Scientist: The target is Mediator of RNA polymerase II transcription subunit 22, from Monodopsidaceae.

Target sequence: MSSSAVDAATARSDPRCEFRRLVDANILKCVESMGKLIKTAKMGSTREDAHMDANRVTILTGTILQSSEQLLTQIEQLKRLHVLQDFDTLNTELDRDVISLEARIEALDAETQHWKAVVQSTANRKLASAVDGLA

Starting binder: MSEKAKLLKEVFDYLEKLLKKIKKKAKPIFKLRKEVPKADDDDDDDDREFRLDLLIRLENFIPEFEKQFKELKKAIKEKKEEEEEEEEEEE

Modelled complex:
């Protein structure tokens, strides 16, 4: 029966739950691998142990690097989520920008209406002068 | 200086640069945590709790990882000093 498999698939399909699991896994790998690296650094070296220790250091370093690079990627993803989902700050900035643009539009509209009236008045005087000249 | 100690020194120097990069990239997120308002009855409470939970995990991780770097640096320094004392005695 696939009830248990469906439950596992459902939990893994939740993007936020999966993202958190990956963060926890990478943190654990970093801390555990670093702990093992510290332990390896404290151990004494015989000729045989030195060769095995060098290989162990290389493997542990690779694990730390891989998990750290994944954490850096996840930190950057979290920063993008934070910027996009910091609703109050974004709304405040957008409201301020809208108010500023509306005020600028109103000032430009008022100036435009003023100059339209000047142009219309000038055109009317020219028309009136032309009519008088015919007369 | 033994091959193990040389390798560990190179690894430490590289990992220390990585730690500094992690702290630099995470620092802006920690500042924004202090500005997150406590909003009850918001539609996005799950998203706020999700972000706060991740920030807390990262805040706890960074100091623990830094402590491990200090322990590693100390272990490498002690091993290097032991090897230098042995060389001086042989000379």

All structures and outcomes here are computed predictions, unconfirmed by experiment.

The first round makes K4→L and I22→K in the binder's first helix. K4 salt-bridges to target D53 and hydrogen-bonds to the backbone of T40 and M43, while I22 packs against target L72. Stronger binder, weaker binder, or no change?

Colleague: Much weaker, by prediction, with no reliable pose. Losing K4's polar bonds or putting a charge beside target L72 could be responsible. The starting design remains the incumbent.

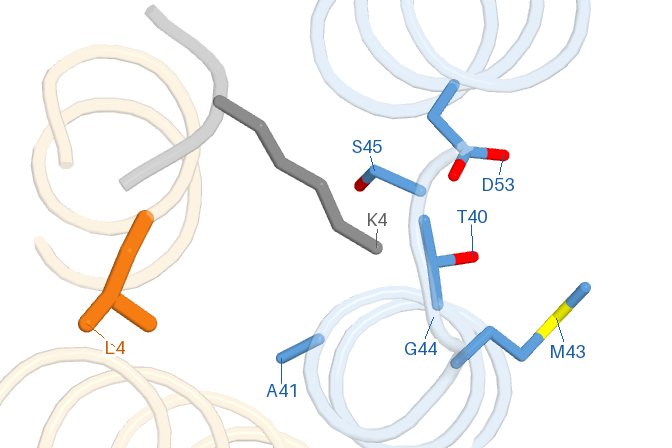
K4→L near target T40, M43 and D53, with the old side chain gray, the new one orange and target residues blue. In every panel, a dashed line is a polar contact in that particular model; the discussion ignores those that don't recur across predictions.

Scientist: Next are A26→L and L54→M. A26 grazes target I75, and L54, in the second helix, contacts target F19, R20, V23 and L78. Is the interaction likely to be reinforced?

Colleague: Yes, likely reinforced, and this becomes the incumbent. L26 packs against target I75, M54 keeps leucine's partners, and binder R51 gains target H82. Leucine may fill space that alanine left empty, or flexible methionine may fit better.

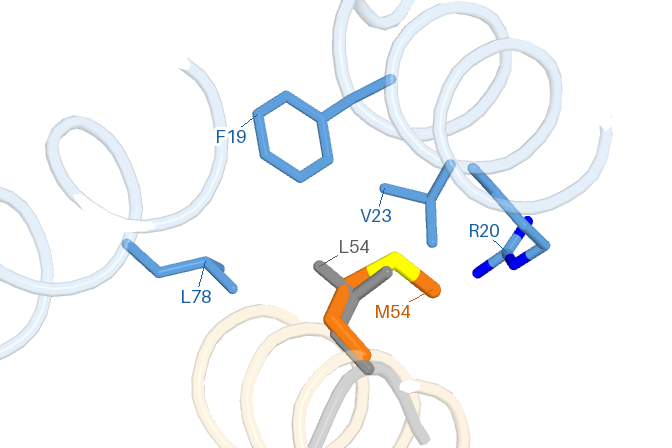
L54→M among target F19, R20, V23 and L78.

Scientist: Take R48→Y and M54→Y. R48 has no steady partner, and M54 sits among target F19, R20, V23 and L78. Does the association become less stable?

Colleague: Yes, far less stable in the prediction. Y48 finds no lasting contact, and Y54 loses target V23, though binder L55 gains L78. A rigid ring may fit poorly where leucine and methionine both sit well.

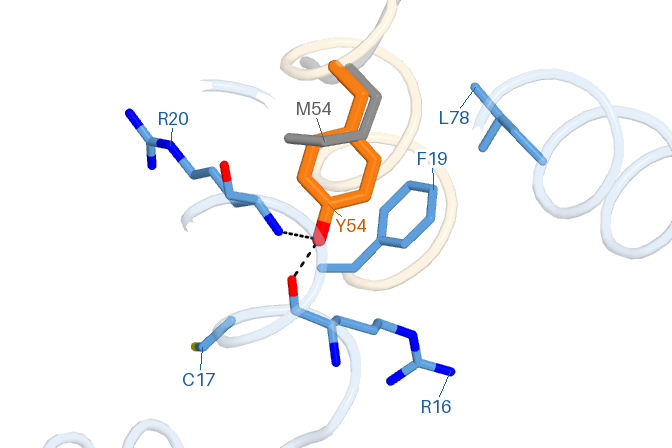
M54→Y beside target F19, R20 and L78.

Scientist: Consider I22→T, L26→F and F65→Y. I22 touches target L72, L26 touches target I75, and F65 lies on target C30 and M34. Is binding strength sacrificed?

Colleague: Yes, predicted strength falls sharply. All three keep their partners, so the contacts don't explain it. Hydroxyls on nonpolar surfaces, or extra bulk at 26, might be costly.

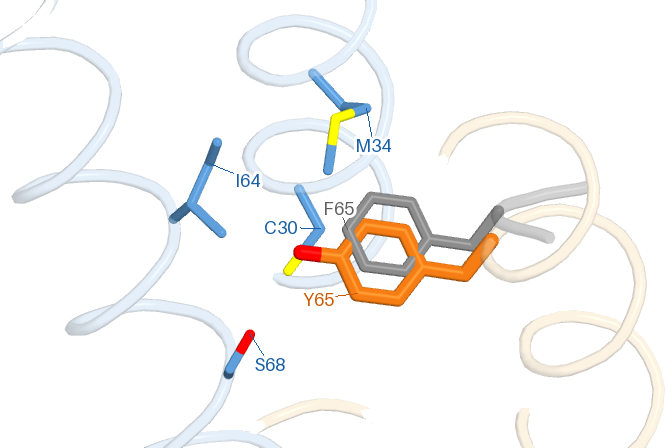
F65→Y beside target C30 and M34.

Scientist: What about L7→G and L26→I? L7 rests on target A54 and V57, and L26 on target I75. Are they beneficial for engaging the target?

Colleague: No, they are predicted to be very detrimental. I26 keeps its partner and binder A75 gains target A41, but G7 has no steady contact. Glycine probably removes useful packing and loosens the helix, though I26 could contribute.

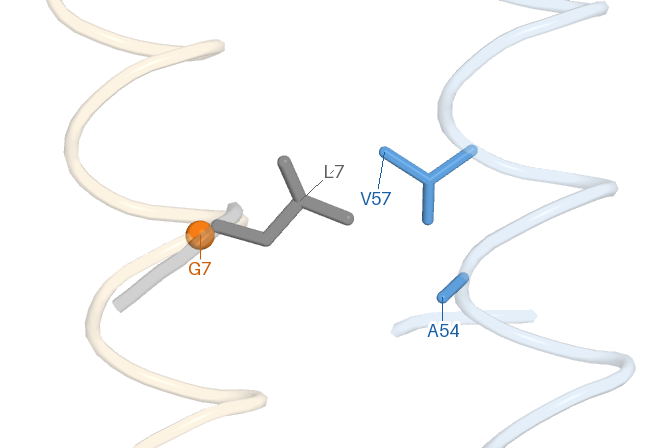
L7→G opposite target A54 and V57.

Scientist: Now R48→V and F50→I. R48 has no regular partner, while F50 packs against target R16 and F19. Better, worse, or the same as the incumbent?

Colleague: Predicted to be worse. V48 only brushes target Q85, and I50 keeps target R16 but loses F19. An aromatic ring may bridge those neighbors better than a short, branched side chain.

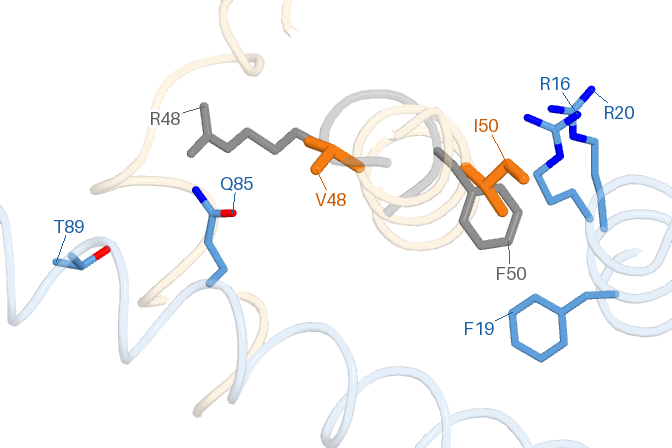
F50→I and R48→V near target R16, F19 and Q85.

Scientist: This round has V11→L, I29→V and F50→Q. V11 touches target T61, I29 target K79, and F50 target R16 and F19. Stronger, weaker, or unchanged?

Colleague: Far weaker in the model, which finds no convincing pose. Polar glutamine may be a poor substitute for the ring beside target F19, but the other changes cloud that reading.

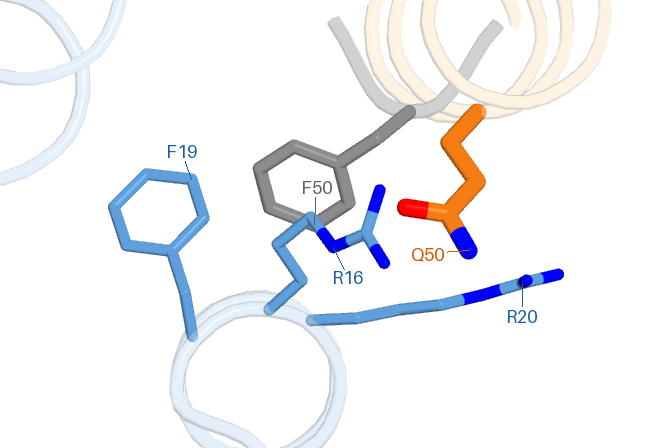
F50→Q near target R16, F19 and R20.

Scientist: Suppose F50→Q comes with V11→W, again replacing the residues against target R16, F19 and T61. Is the interaction likely to be reinforced?

Colleague: No, likely badly undermined, again without a trustworthy pose. Both variants lose the ring at 50 and enlarge position 11, so lost packing and crowding at target T61 are both plausible.

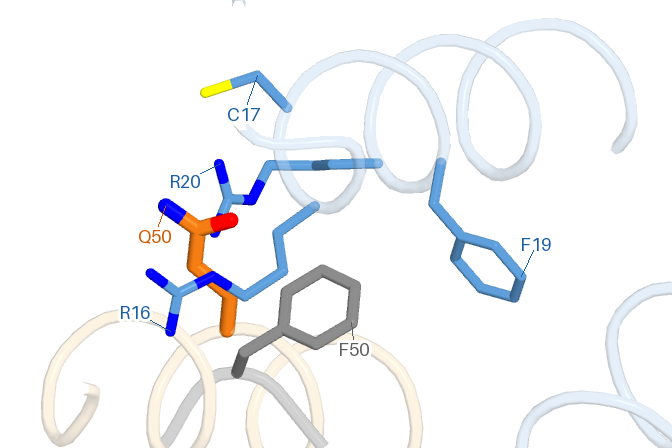
F50→Q beside target R16, C17, F19 and R20.

Scientist: Then come M1→A and Y14→K. M1, at the binder's tip, has no stable contact, and Y14 lies against target L65. Does the association become less stable?

Colleague: No, predicted stability is about the same, and the incumbent stays. Neither new residue holds a contact. Y14's packing appears dispensable, perhaps because binder L18 also covers target L65.

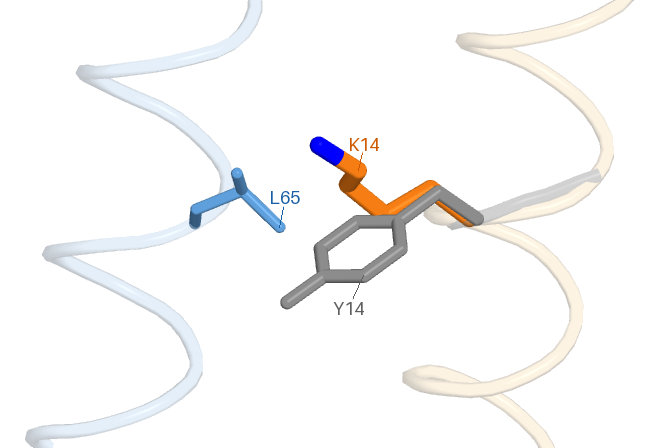
Y14→K near target L65.

Scientist: How about K4→E and L32→I? K4 pairs with target D53 and bonds to the backbone of T40 and M43, while L32 contacts target H82. Is strength sacrificed?

Colleague: Yes, the predicted loss is large. I32 keeps its partner, but E4 loses those bonds and places a negative charge near target D53. Repulsion is a likely contributor.

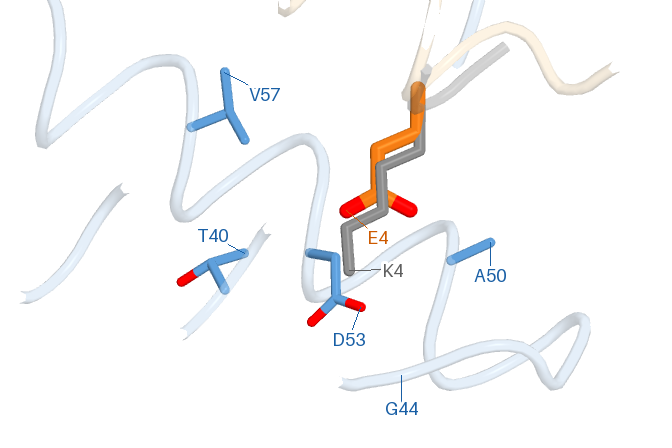
K4→E near target T40, G44 and D53.

Scientist: Next are E3→K, K4→L and D47→Q. E3 has no steady partner, K4 has its bonds to target D53, T40 and M43, and D47 salt-bridges to target R16. Is this beneficial for engagement?

Colleague: Yes, it is predicted to be beneficial and becomes the incumbent. K3 stays free, L4 packs against target G44 and D53, Q47 meets target Q85, and binder E90 gains a salt bridge to target R47. The new contacts may outweigh the lost bonds, though no change can be credited alone. Since leucine is tolerated at 4, I22→K becomes the likelier problem in the first round.

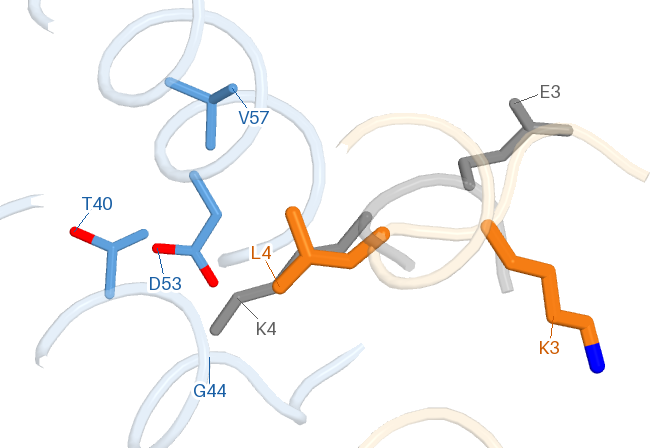
K4→L and E3→K near target G44, D53 and V57.

Scientist: Take L8→W, K25→F and Q68→I. L8 contacts target L37, A41 and V57, and K25 target L72. Q68 packs against target V31, M34 and I38 and hydrogen-bonds to V31's backbone. Better, worse, or the same?

Colleague: Predicted to be far worse, with no dependable pose. Tryptophan may overfill leucine's space, and isoleucine cannot make glutamine's hydrogen bond, but the cause is unresolved.

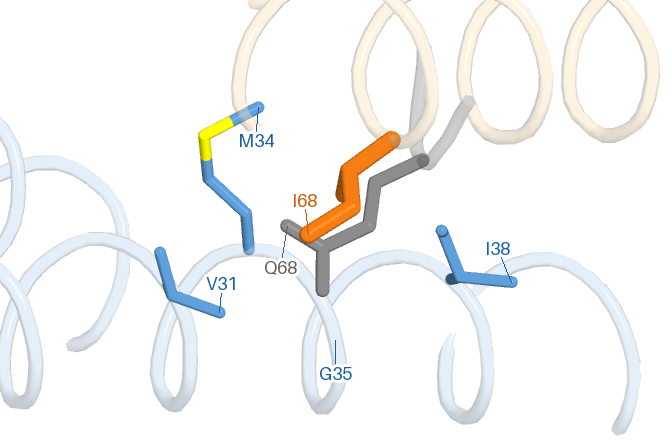
Q68→I near target V31, M34 and I38.

Scientist: Consider I29→P and R33→Y, late in the first helix. I29 touches target I75 and K79, while R33 has no lasting contact. Stronger, weaker, or unchanged?

Colleague: Essentially unchanged in the prediction, so the incumbent stands. Neither new residue engages the target, and binder R57 loses its packing against target D24, while binder E83 and E86 pick up target T46. Proline usually disrupts helices, so this stretch may matter little, or the gains may compensate.

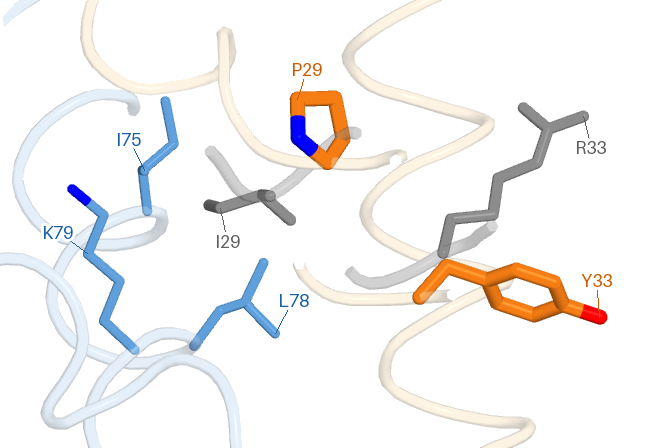
I29→P and R33→Y near target I75, L78 and K79.

Scientist: Now Y14→W, Q47→T and R57→W. Y14 contacts target L65, and Q47 target Q85. R57 salt-bridges to target D24 and lies near the like-charged R20. Is reinforcement likely?

Colleague: No, the interaction is likely much undermined. W14 shifts to target L108, T47 skims target R16, and W57 meets target I27 without the salt bridge. Binder L18, I29 and E64 also lose contacts, suggesting that the bulky rings disturb the wider fit.

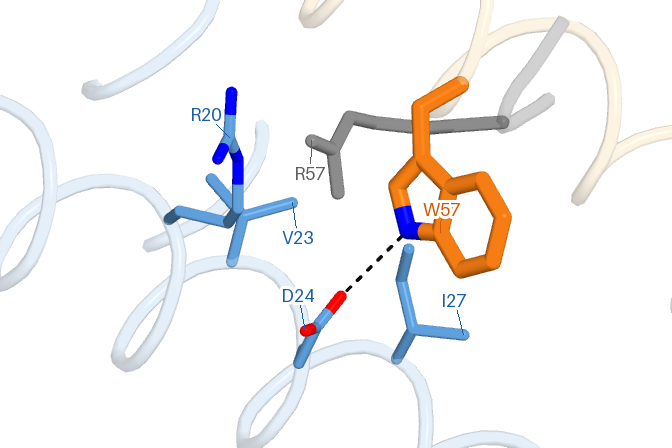
R57→W near target R20, D24 and I27.

Scientist: What of R51→G and F61→T? R51 packs against target L81 and H82, and F61 against target I27, C30, V31 and L71. Does the association become less stable?

Colleague: Yes, the model makes it less stable. G51 only grazes target L78 and L81, and T61 keeps just target I27. Nearby contacts rearrange, with binder F65 trading target M34 for V31. The smaller residues probably leave nonpolar surface uncovered.

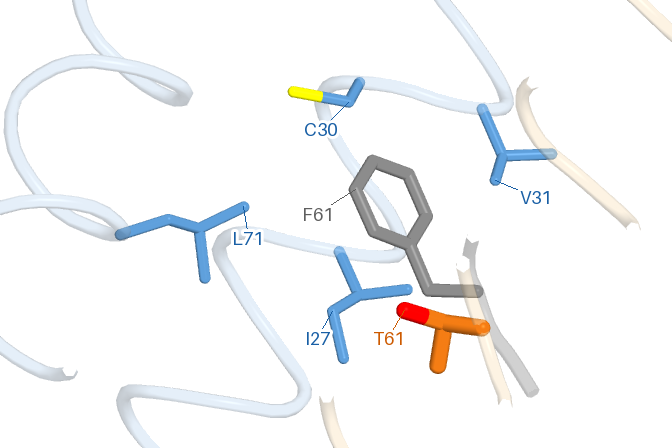
F61→T facing target I27, C30, V31 and L71.

Scientist: Take L32→F and K79→G. L32 touches target H82, and binder K79 hydrogen-bonds to the backbone of target G44. Is strength sacrificed?

Colleague: Yes, predicted strength drops. F32 only brushes target L90, and G79 only brushes target S45. Either lost contact could matter, as could glycine's flexibility within a helix.

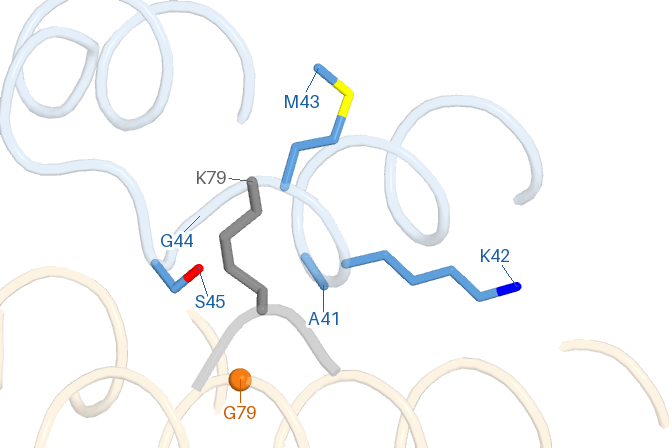
K79→G near target M43, G44 and S45.

Scientist: Which design is best overall?

Colleague: The one carrying A26→L and L54→M together with E3→K, K4→L and D47→Q. It is predicted to bind better than the start, with a confidently modelled interface.

Final binder: MSKLAKLLKEVFDYLEKLLKKIKKKLKPIFKLRKEVPKADDDDDDDQREFRLDMLIRLENFIPEFEKQFKELKKAIKEKKEEEEEEEEEEE

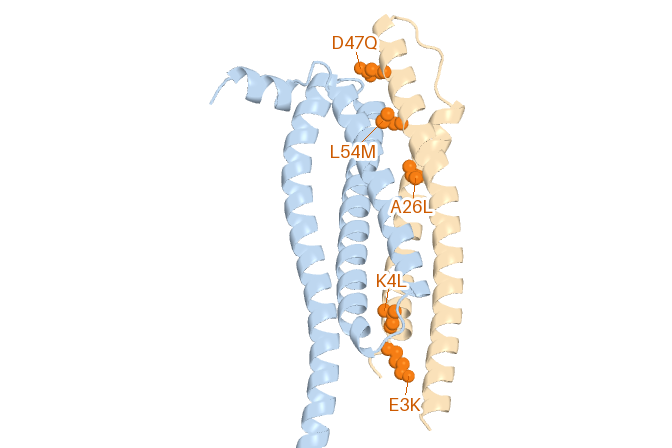
The final complex, with the target pale blue, the binder pale orange and side chains that differ from the start as orange spheres.

Scientist: What does this target want from a binder?

Colleague: The predictions favor two helices presenting well-fitted nonpolar side chains, though changes always came in groups, so individual preferences are inferred. On the first helix, they favor aliphatic residues: L7 and L8 around target V57, a compact V11 at T61, I22 at L72, and L26 at I75. Position 4 accepts leucine or lysine beside target D53, while 14 and 29 appear more forgiving.

On the second helix, they favor aromatic F50 at target F19, flexible M54 between V23 and L78, and F61 and F65 over the patch from I27 to M34. Polar residues seem useful where they have partners: R57 with target D24, Q68 with the V31 backbone, and K79 with the G44 backbone.

The predictions argue against a negative charge at 4, polar replacements at 22, 50, 61 or 65, glycine at helical contact positions, and large rings at 8, 11, 54 or 57.